Client: The target is a bacterial microcompartment domain-containing protein from Bacillota, possibly just one domain of it: MDIEIIKSPSEGVIKMLKSRLFSKDFLENDEFDTVGLVQGKLVEMFVATDIAEKTAAVEVFEVKGICPQHFTMIAVLGDVASVNEALNNIVKEFKERVSIK

The starting nanobody, numbered sequentially along its chain, is: QVQLVETGGGLVQPGGSLRLSCTASGFTFSDFIMRWVRQAPGKGLEWLSGINDDGRYPTYADSVKGRFTISRDNAKNTLYLQMNSLQPDDTAVYFCAAVLPGGKLKRDRRTRVYYWGQGTQVTVSS

Co-folded model of the target and the binder:
Amino acid sequence: MDIEIIKSPSEGVIKMLKSRLFSKDFLENDEFDTVGLVQGKLVEMFVATDIAEKTAAVEVFEVKGICPQHFTMIAVLGDVASVNEALNNIVKEFKERVSIK
Amino acid sequence: QVQLVETGGGLVQPGGSLRLSCTASGFTFSDFIMRWVRQAPGKGLEWLSGINDDGRYPTYADSVKGRFTISRDNAKNTLYLQMNSLQPDDTAVYFCAAVLPGGKLKRDRRTRVYYWGQGTQVTVSS
């Protein structure tokens, strides 16, 4: 599972997000200054979305590819503190799931 | 009337410990993510730690990880920060803050709910 954070995303990053998200209302409001990107298995992205939305002040969107059947990335949008909290909570939960059988 | 009131600040020697409290009123404390943020003299705000609404997910900035422990008691509407191994660089005004999780906001919202306390001074000096 790959995790990246982009603070104060460039115009190019915003344009890439606009082309790959179905919801346009959020991007038009500019309510965020930080983008977290999480990539992995589809089932992992469902879990990551749930954790982020329940534990941090972020909005989460699927990042669509050219082929819609490859849902492997989510975008986590918010301020820098909120995105950091979301990503750290995701990492912690997945480490605990792997460590506990 | 929303209030967040920090207490427990003061003067402490290097290597010492201090416990901050933040008591909330005027809103449903158990719905909110809580945070500690500090502002050192002549510097901007530095996020230190956050904890989700039920307390399961504490998070820490690298600068305080291993020395500070965030916790909350939802029955008492109180947030805590246990600070150990304090250094002169920890001298700052410490604020608590509250913010709603994204899952508790409607998709048509335009402004996040964010409350701040007044701050408490922590001074670490010989």
């Amino acid at each position: 599972m790959d995790i990246e954070i982009i603070k104060s995303p460039s115009e190019g990053v915003i344009k890439m997000l606009k082309s790959r998200l179905f919801s346009k209302d959020f991007l038009e409001n500019d309510e965020f200054d930080t983008v977290g990107l999480v990539q992995g298995k589809l089932v992992e992205m469902f879990v990551a979305t749930d954790i982020a939305e329940k534990t941090a002040a972020v909005e989460v969107f699927e990042v669509k590819g050219i082929c819609p059947q490859h849902f492997t990335m989510i975008a986590v949008l918010g301020d820098v503190a909120s995105v950091n909290e979301a990503l750290n909570n995701i990492v912690k939960e997945f480490k605990e799931r792997v460590s506990i059988k | 009337q929303v209030q967040l009131v920090e207490t427990g600040g003061g003067l402490v020697q290097p290597g010492g410990s201090l416990r901050l409290s933040c008591t909330a009123s005027g809103f449903t404390f158990s719905d909110f993510i809580m945070r500690w943020v500090r502002q050192a003299p002549g510097k901007g705000l530095e996020w230190l730690s956050g904890i989700n609404d039920d307390g399961r997910y504490p998070t820490y900035a690298d600068s305080v990880k291993g020395r500070f422990t965030i916790s909350r008691d939802n029955a008492k509407n109180t947030l805590y920060l246990q600070m150990n191994s304090l250094q002169p660089d920890d001298t700052a005004v410490y604020f608590c803050a509250a913010v709603l999780p994204g899952g508790k906001l409607k998709r048509d919202r335009r402004t996040r709910v964010y409350y701040w306390g007044q701050g408490t001074q922590v001074t670490v000096s010989s």

Consultant: Every structure and binding outcome here is a computational prediction, and none comes from an assay.

Client: Is the interaction with the target likely to be reinforced by the binder swap R35S?

Consultant: No, likely undermined, and severely. R35 in CDR1 forms a salt bridge with the target's E85 and a hydrogen bond with its S82. Serine is short and uncharged, so it presumably cannot replace either. The variant has no reliable predicted placement, and the starting sequence remains our working design.

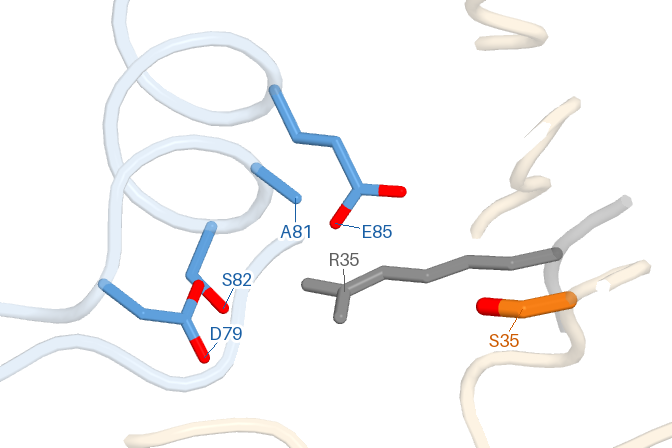
R35S is shown with the old side chain in gray, the new one in orange, and target residues D79, A81, S82 and E85 in blue. The close-ups each come from a single predicted structure, whose polar contacts are dashed; the discussion ignores those that don't recur across predictions.

Client: What does D108L do to the binder's affinity for the target?

Consultant: Nothing meaningful; predicted affinity holds steady. Neither aspartate nor leucine at this CDR3 position keeps in contact with the target. The binder's K106 gains a salt bridge to the target's E53, but with no evident net benefit, so the swap is not kept.

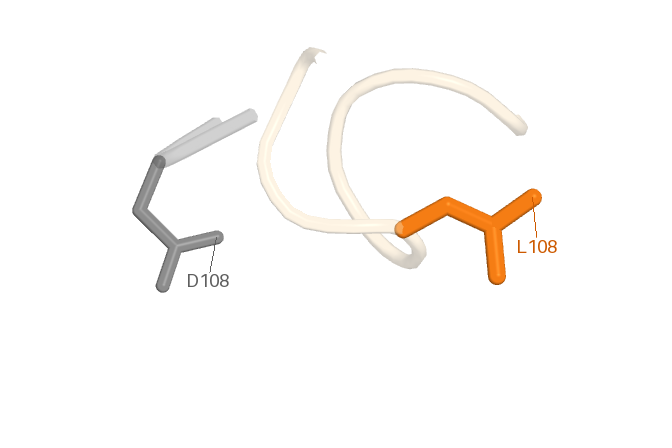
D108L is shown with the old binder laid onto the new pose and no target residue close enough to draw.

Client: Does a variant with Y57F, T111G and Y114V bind less or more avidly than the working design?

Consultant: Less avidly, by prediction. Y57 in CDR2 lies against the target's T55, N89 and K92 and hydrogen-bonds to its E93. In CDR3, T111 only grazes the target's E31, and Y114 its D79. Y57 seems to have the most to lose, but the variant's pose is uncertain and this round cannot separate the swaps. None is kept.

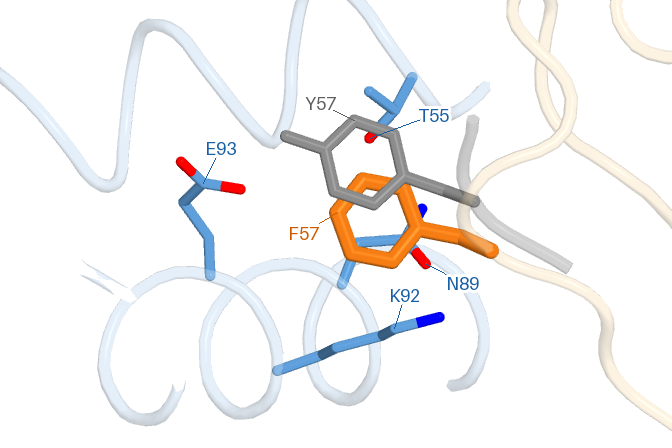
Y57F is shown with target residues T55, N89, K92 and E93.

Client: Is R110K likely to reinforce the interaction?

Consultant: No, it is likely left as is. R110 in CDR3 rests against the target's N29, while lysine keeps the positive charge but finds no lasting partner. That suggests the contact contributes little. The working design is unchanged.

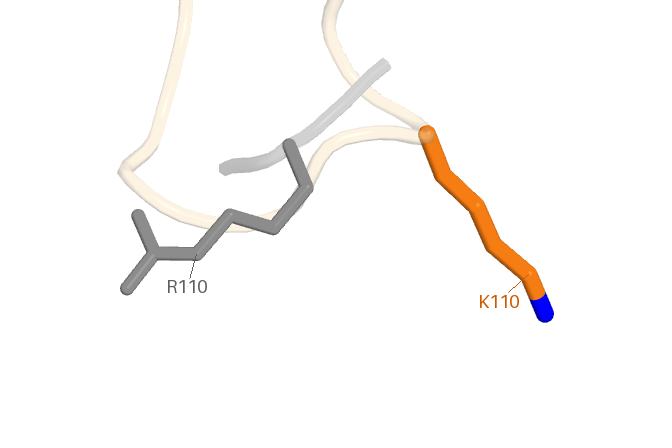
R110K is shown with the old binder superimposed on the new pose and no target residue within drawing range.

Client: What does Y57F alone do to affinity?

Consultant: It lowers the predicted affinity, so tyrosine stays. Phenylalanine retains the ring that lies along the target's T55, N89 and K92, but lacks the hydroxyl that can hydrogen-bond to its E93. The variant cannot be placed with confidence, so this is an inference, but the ring alone appears insufficient on this polar stretch of helix.

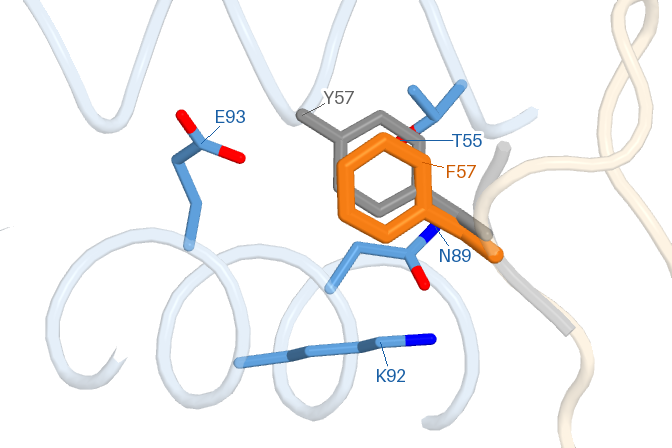
Y57F appears beside target residues T55, N89, K92 and E93.

Client: Can you tell me whether the Y114E variant binds less or more avidly than the working design?

Consultant: More avidly, the predictions say. Y114 in CDR3 only brushes the target's D79, and glutamate holds no steady contact. Elsewhere, the binder's G102 gains a backbone-to-backbone hydrogen bond with the target's E53. The benefit may therefore be indirect, through how the loop settles. Y114E joins the working design.

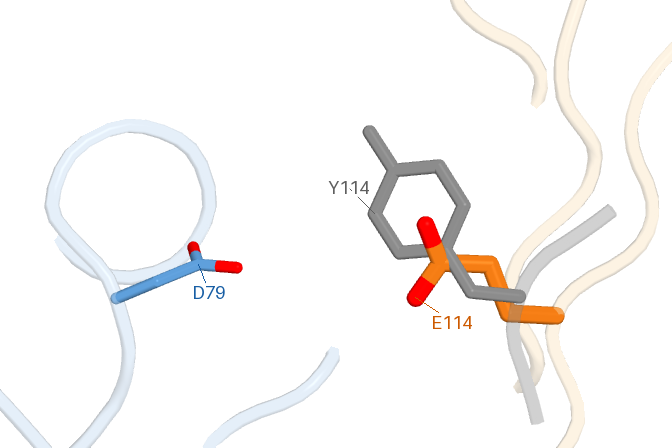
Y114E is shown with target residue D79.

Client: Is the interaction likely to be reinforced by R35V, P58S and R110G together?

Consultant: No, likely undermined by a wide margin, and no dependable pose emerges. Valine cannot reproduce the polar bonds from R35 to the target's S82 and E85. P58 in CDR2 has only a glancing contact with the target's K92, and the binder's R110 now has no stable one. R35V is the natural suspect, though removing a proline or adding a glycine could also loosen the loops. All are dropped.

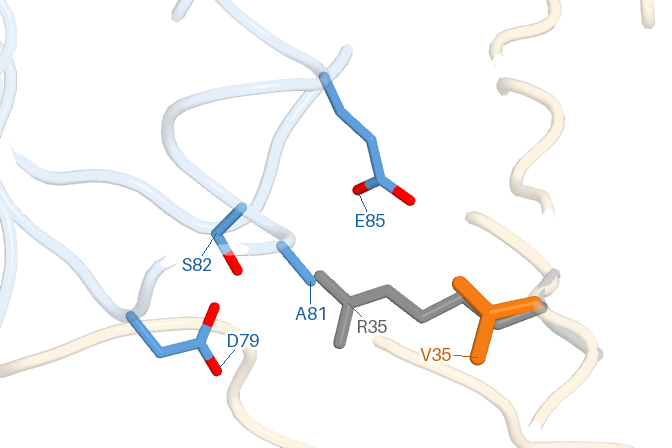
R35V is shown with the variant laid onto the earlier design's pose, near target residues D79, A81, S82 and E85.

Client: What does R35G do to affinity for the target?

Consultant: It lowers the computed affinity sharply and is discarded. Glycine has no side chain to reach the target's S82 or E85, and the binder's position becomes uncertain. As a lone swap, it supports the idea that arginine anchors the binder to this helix.

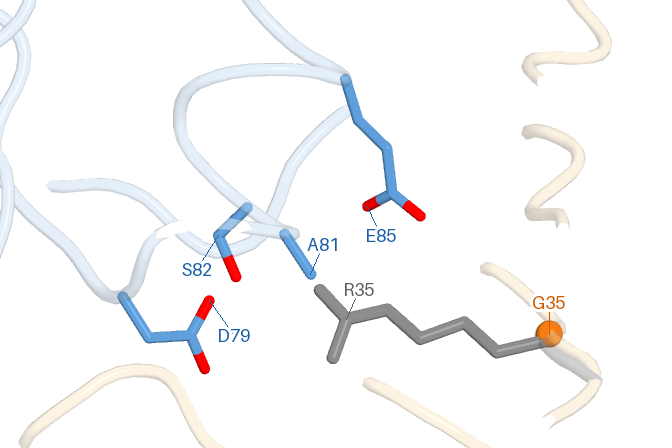
R35G is overlaid on the earlier design's pose, with target residues D79, A81, S82 and E85.

Client: With Y114E now in place, does the R35S variant bind less or more avidly than the working design?

Consultant: Far less avidly, by prediction. Serine again gives up the reach and charge that suit the target's S82 and E85, and again no trustworthy pose results. The gain in CDR3 apparently cannot compensate, so R35 stays.

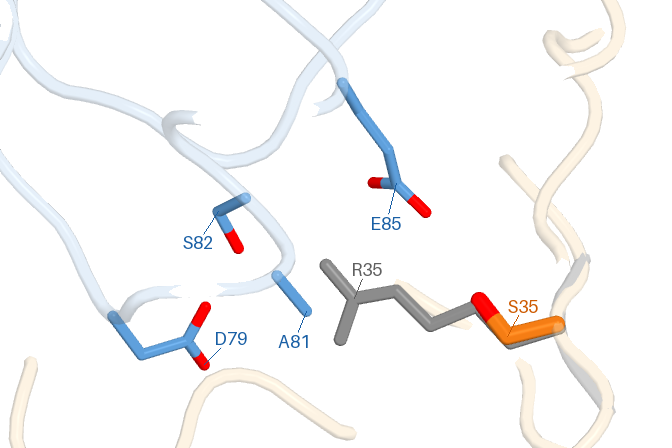
R35S is overlaid on the earlier design's pose, with target residues D79, A81, S82 and E85.

Client: Is G50S likely to reinforce the interaction?

Consultant: No, it likely undermines it. G50 in CDR2 hardly meets the target's E85, whereas serine presses against it and forms a hydrogen bond. However, the binder's framework residue W47 loses both its hydrogen bond and its packing with that glutamate, and the binder's T59 loses its packing there too. The added side chain seems to displace better interactions than it supplies, so glycine stays.

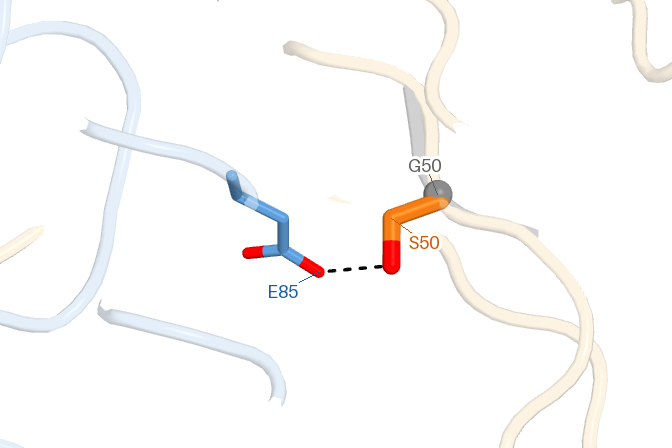
G50S is shown with target residue E85.

Client: What does G103N do to the binder's affinity?

Consultant: It raises the predicted affinity. G103 in CDR3 makes a backbone-to-backbone hydrogen bond with the target's E53. Asparagine preserves that bond and also nestles against the target's E53 and K54. A small polar side chain plausibly suits this charged surface, adding contact without sacrificing the backbone pairing. The working design now carries G103N and Y114E.

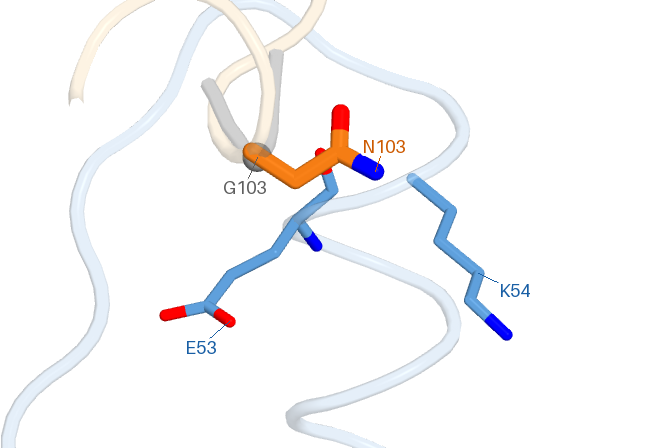
G103N is shown with target residues E53 and K54.

Client: Does the I33Q variant bind less or more avidly than that design?

Consultant: It is expected to bind far less avidly. I33 in CDR1 sits against the target's T55 and A56, whose methyl groups suit a branched, nonpolar neighbor. Glutamine is longer and polar, so it probably fits poorly, although there is no reliable pose to show how. Isoleucine stays.

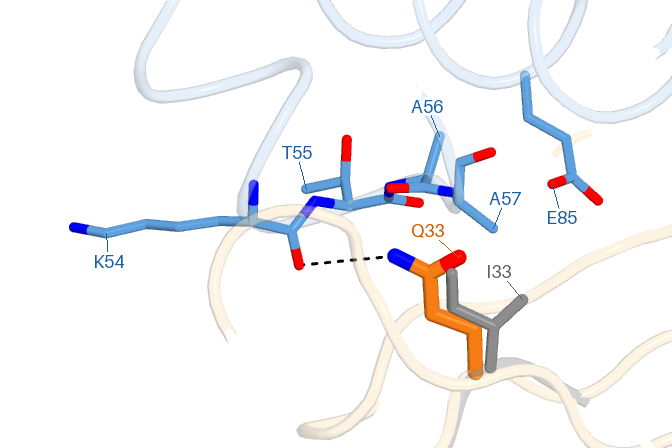
I33Q is shown with target residues K54, T55, A56, A57 and E85.

Client: Are I33L, D53Y and N103K together likely to reinforce the interaction?

Consultant: No, they likely undermine it greatly, leaving the pose unresolved. Leucine changes the shape presented to the target's T55 and A56. Tyrosine adds bulk in CDR2, where the binder's D53 just skims the target's K54. Lysine replaces the asparagine lying against the target's E53 and K54. Any of these could be responsible, and none is carried forward.

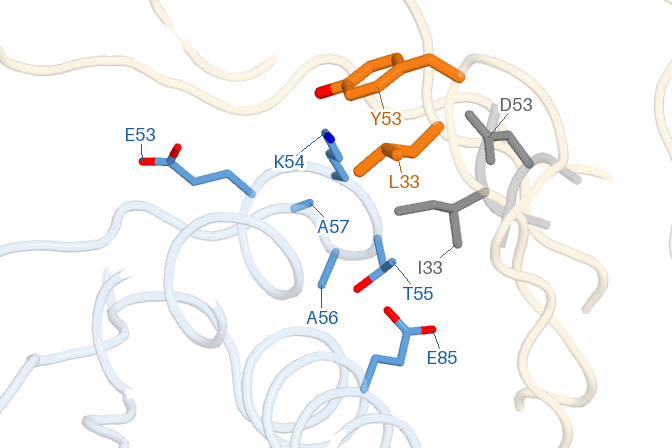
I33L and D53Y are shown with target residues E53, K54, T55, A56, A57 and E85.

Client: What do Y57F, L100N and P101S do to affinity?

Consultant: They lower the modelled affinity steeply, and no convincing placement is found. Y57F again removes the hydroxyl facing the target's E93. In CDR3, L100 lightly touches the target's A57, and P101 leans on its K54. The drop exceeds that of Y57F alone in an earlier design, so the loop swaps may add harm, perhaps through losing proline's rigidity. The working design stands.

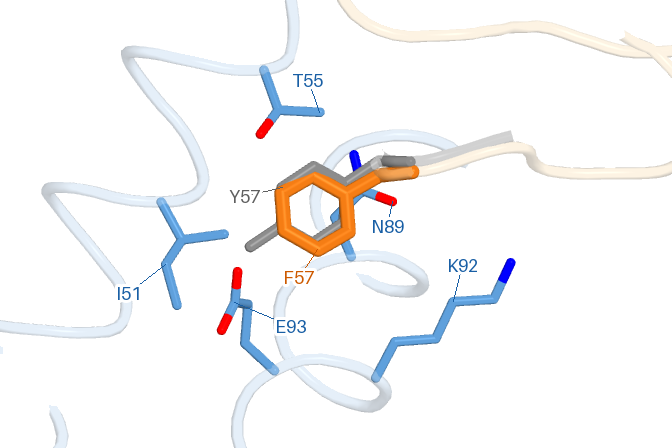
Y57F is shown with target residues I51, T55, N89, K92 and E93.

Client: Would the R56G variant bind less or more avidly than the working design?

Consultant: Far less avidly, as computed. In the working design, R56 in CDR2 forms salt bridges with the target's E93 and E96, and its backbone hydrogen-bonds to the target's K92. Glycine removes the charge facing that acidic patch and makes the backbone more flexible. Either could explain the loss, as the variant's pose is uncertain. R56 stays.

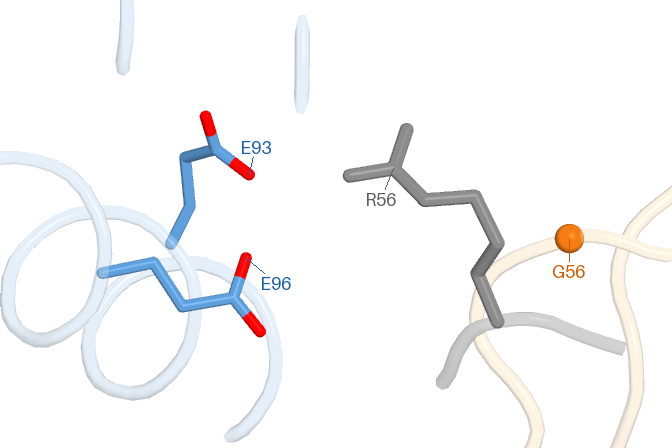
R56G is shown with target residues E93 and E96.

Client: Is the interaction likely to be reinforced by D108L, T111K and R112L?

Consultant: Yes, likely reinforced. All lie in CDR3. T111 has no steady partner, but K111 rests against the target's E31, where a positive charge could be welcome, though no salt bridge is predicted. R112L gives up a faint contact with the target's A57, and position 108 still has no lasting contact. D108L alone makes little difference in an earlier round, but credit here belongs to the combination, which enters the working design.

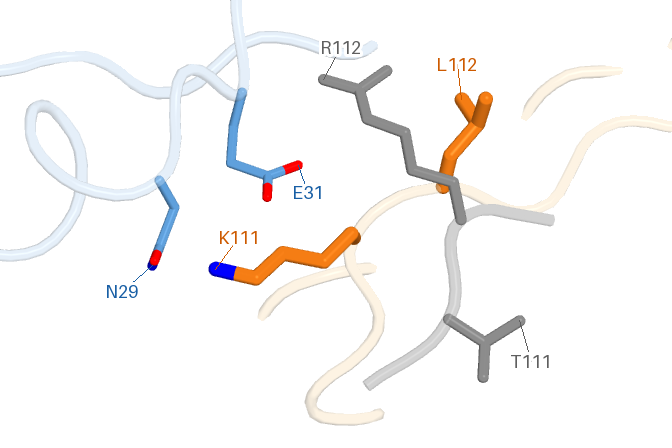
T111K and R112L are shown with the old binder laid onto the new pose, near target residues N29 and E31.

Client: What does R110K do to affinity in this new setting?

Consultant: Nothing meaningful; expected affinity holds steady. Neither arginine nor lysine at this CDR3 position engages the target consistently, which fits the neutral result. The working design keeps R110.

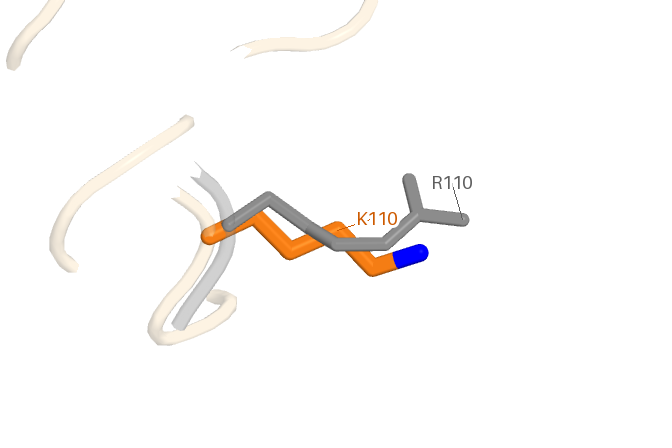
R110K is shown with no target residue near enough to draw.

Client: Which design comes out best overall?

Consultant: The one carrying G103N, D108L, T111K, R112L and Y114E, all in CDR3. It is predicted to bind far better than the starting nanobody, with moderate confidence in the modelled interface. Its sequence is: QVQLVETGGGLVQPGGSLRLSCTASGFTFSDFIMRWVRQAPGKGLEWLSGINDDGRYPTYADSVKGRFTISRDNAKNTLYLQMNSLQPDDTAVYFCAAVLPGNKLKRLRRKLVEYWGQGTQVTVSS

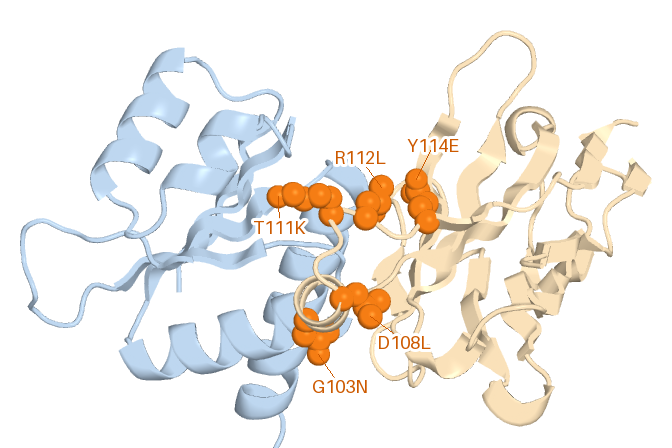
The whole final complex is shown with the target in pale blue, the binder in pale orange, and side chains that differ from the start as orange spheres.

Client: So what does this target want from a binder?

Consultant: The predictions favor long, positive side chains facing its glutamates. The binder's R35 pairs with the target's E85 and also bonds to its S82. Arginine is favored over glycine at binder position 56 too, although only its backbone bond to the target's K92 persists in the final model. Binder position 57 does better with tyrosine, whose hydroxyl can reach the target's E93, and position 33 with nonpolar isoleucine against the target's T55 and A56. Glycine at binder position 50 appears to leave room for W47 to engage the target's E85.

In CDR3, the predictions favor backbone pairing from G102 to the target's E53 and A56, and an asparagine at 103 that bonds to the target's E53 while lying against it and K54. The binder's K106 and K111 meet the target's E53 and E31, though their separate contributions are untested. Glutamate at binder position 114 seems to help indirectly, and position 110 accepts arginine or lysine.

They argue against shortening R35 or R56, removing the hydroxyl of Y57, putting glutamine at position 33, or adding a contact, as G50S does, at the expense of those its neighbors already make.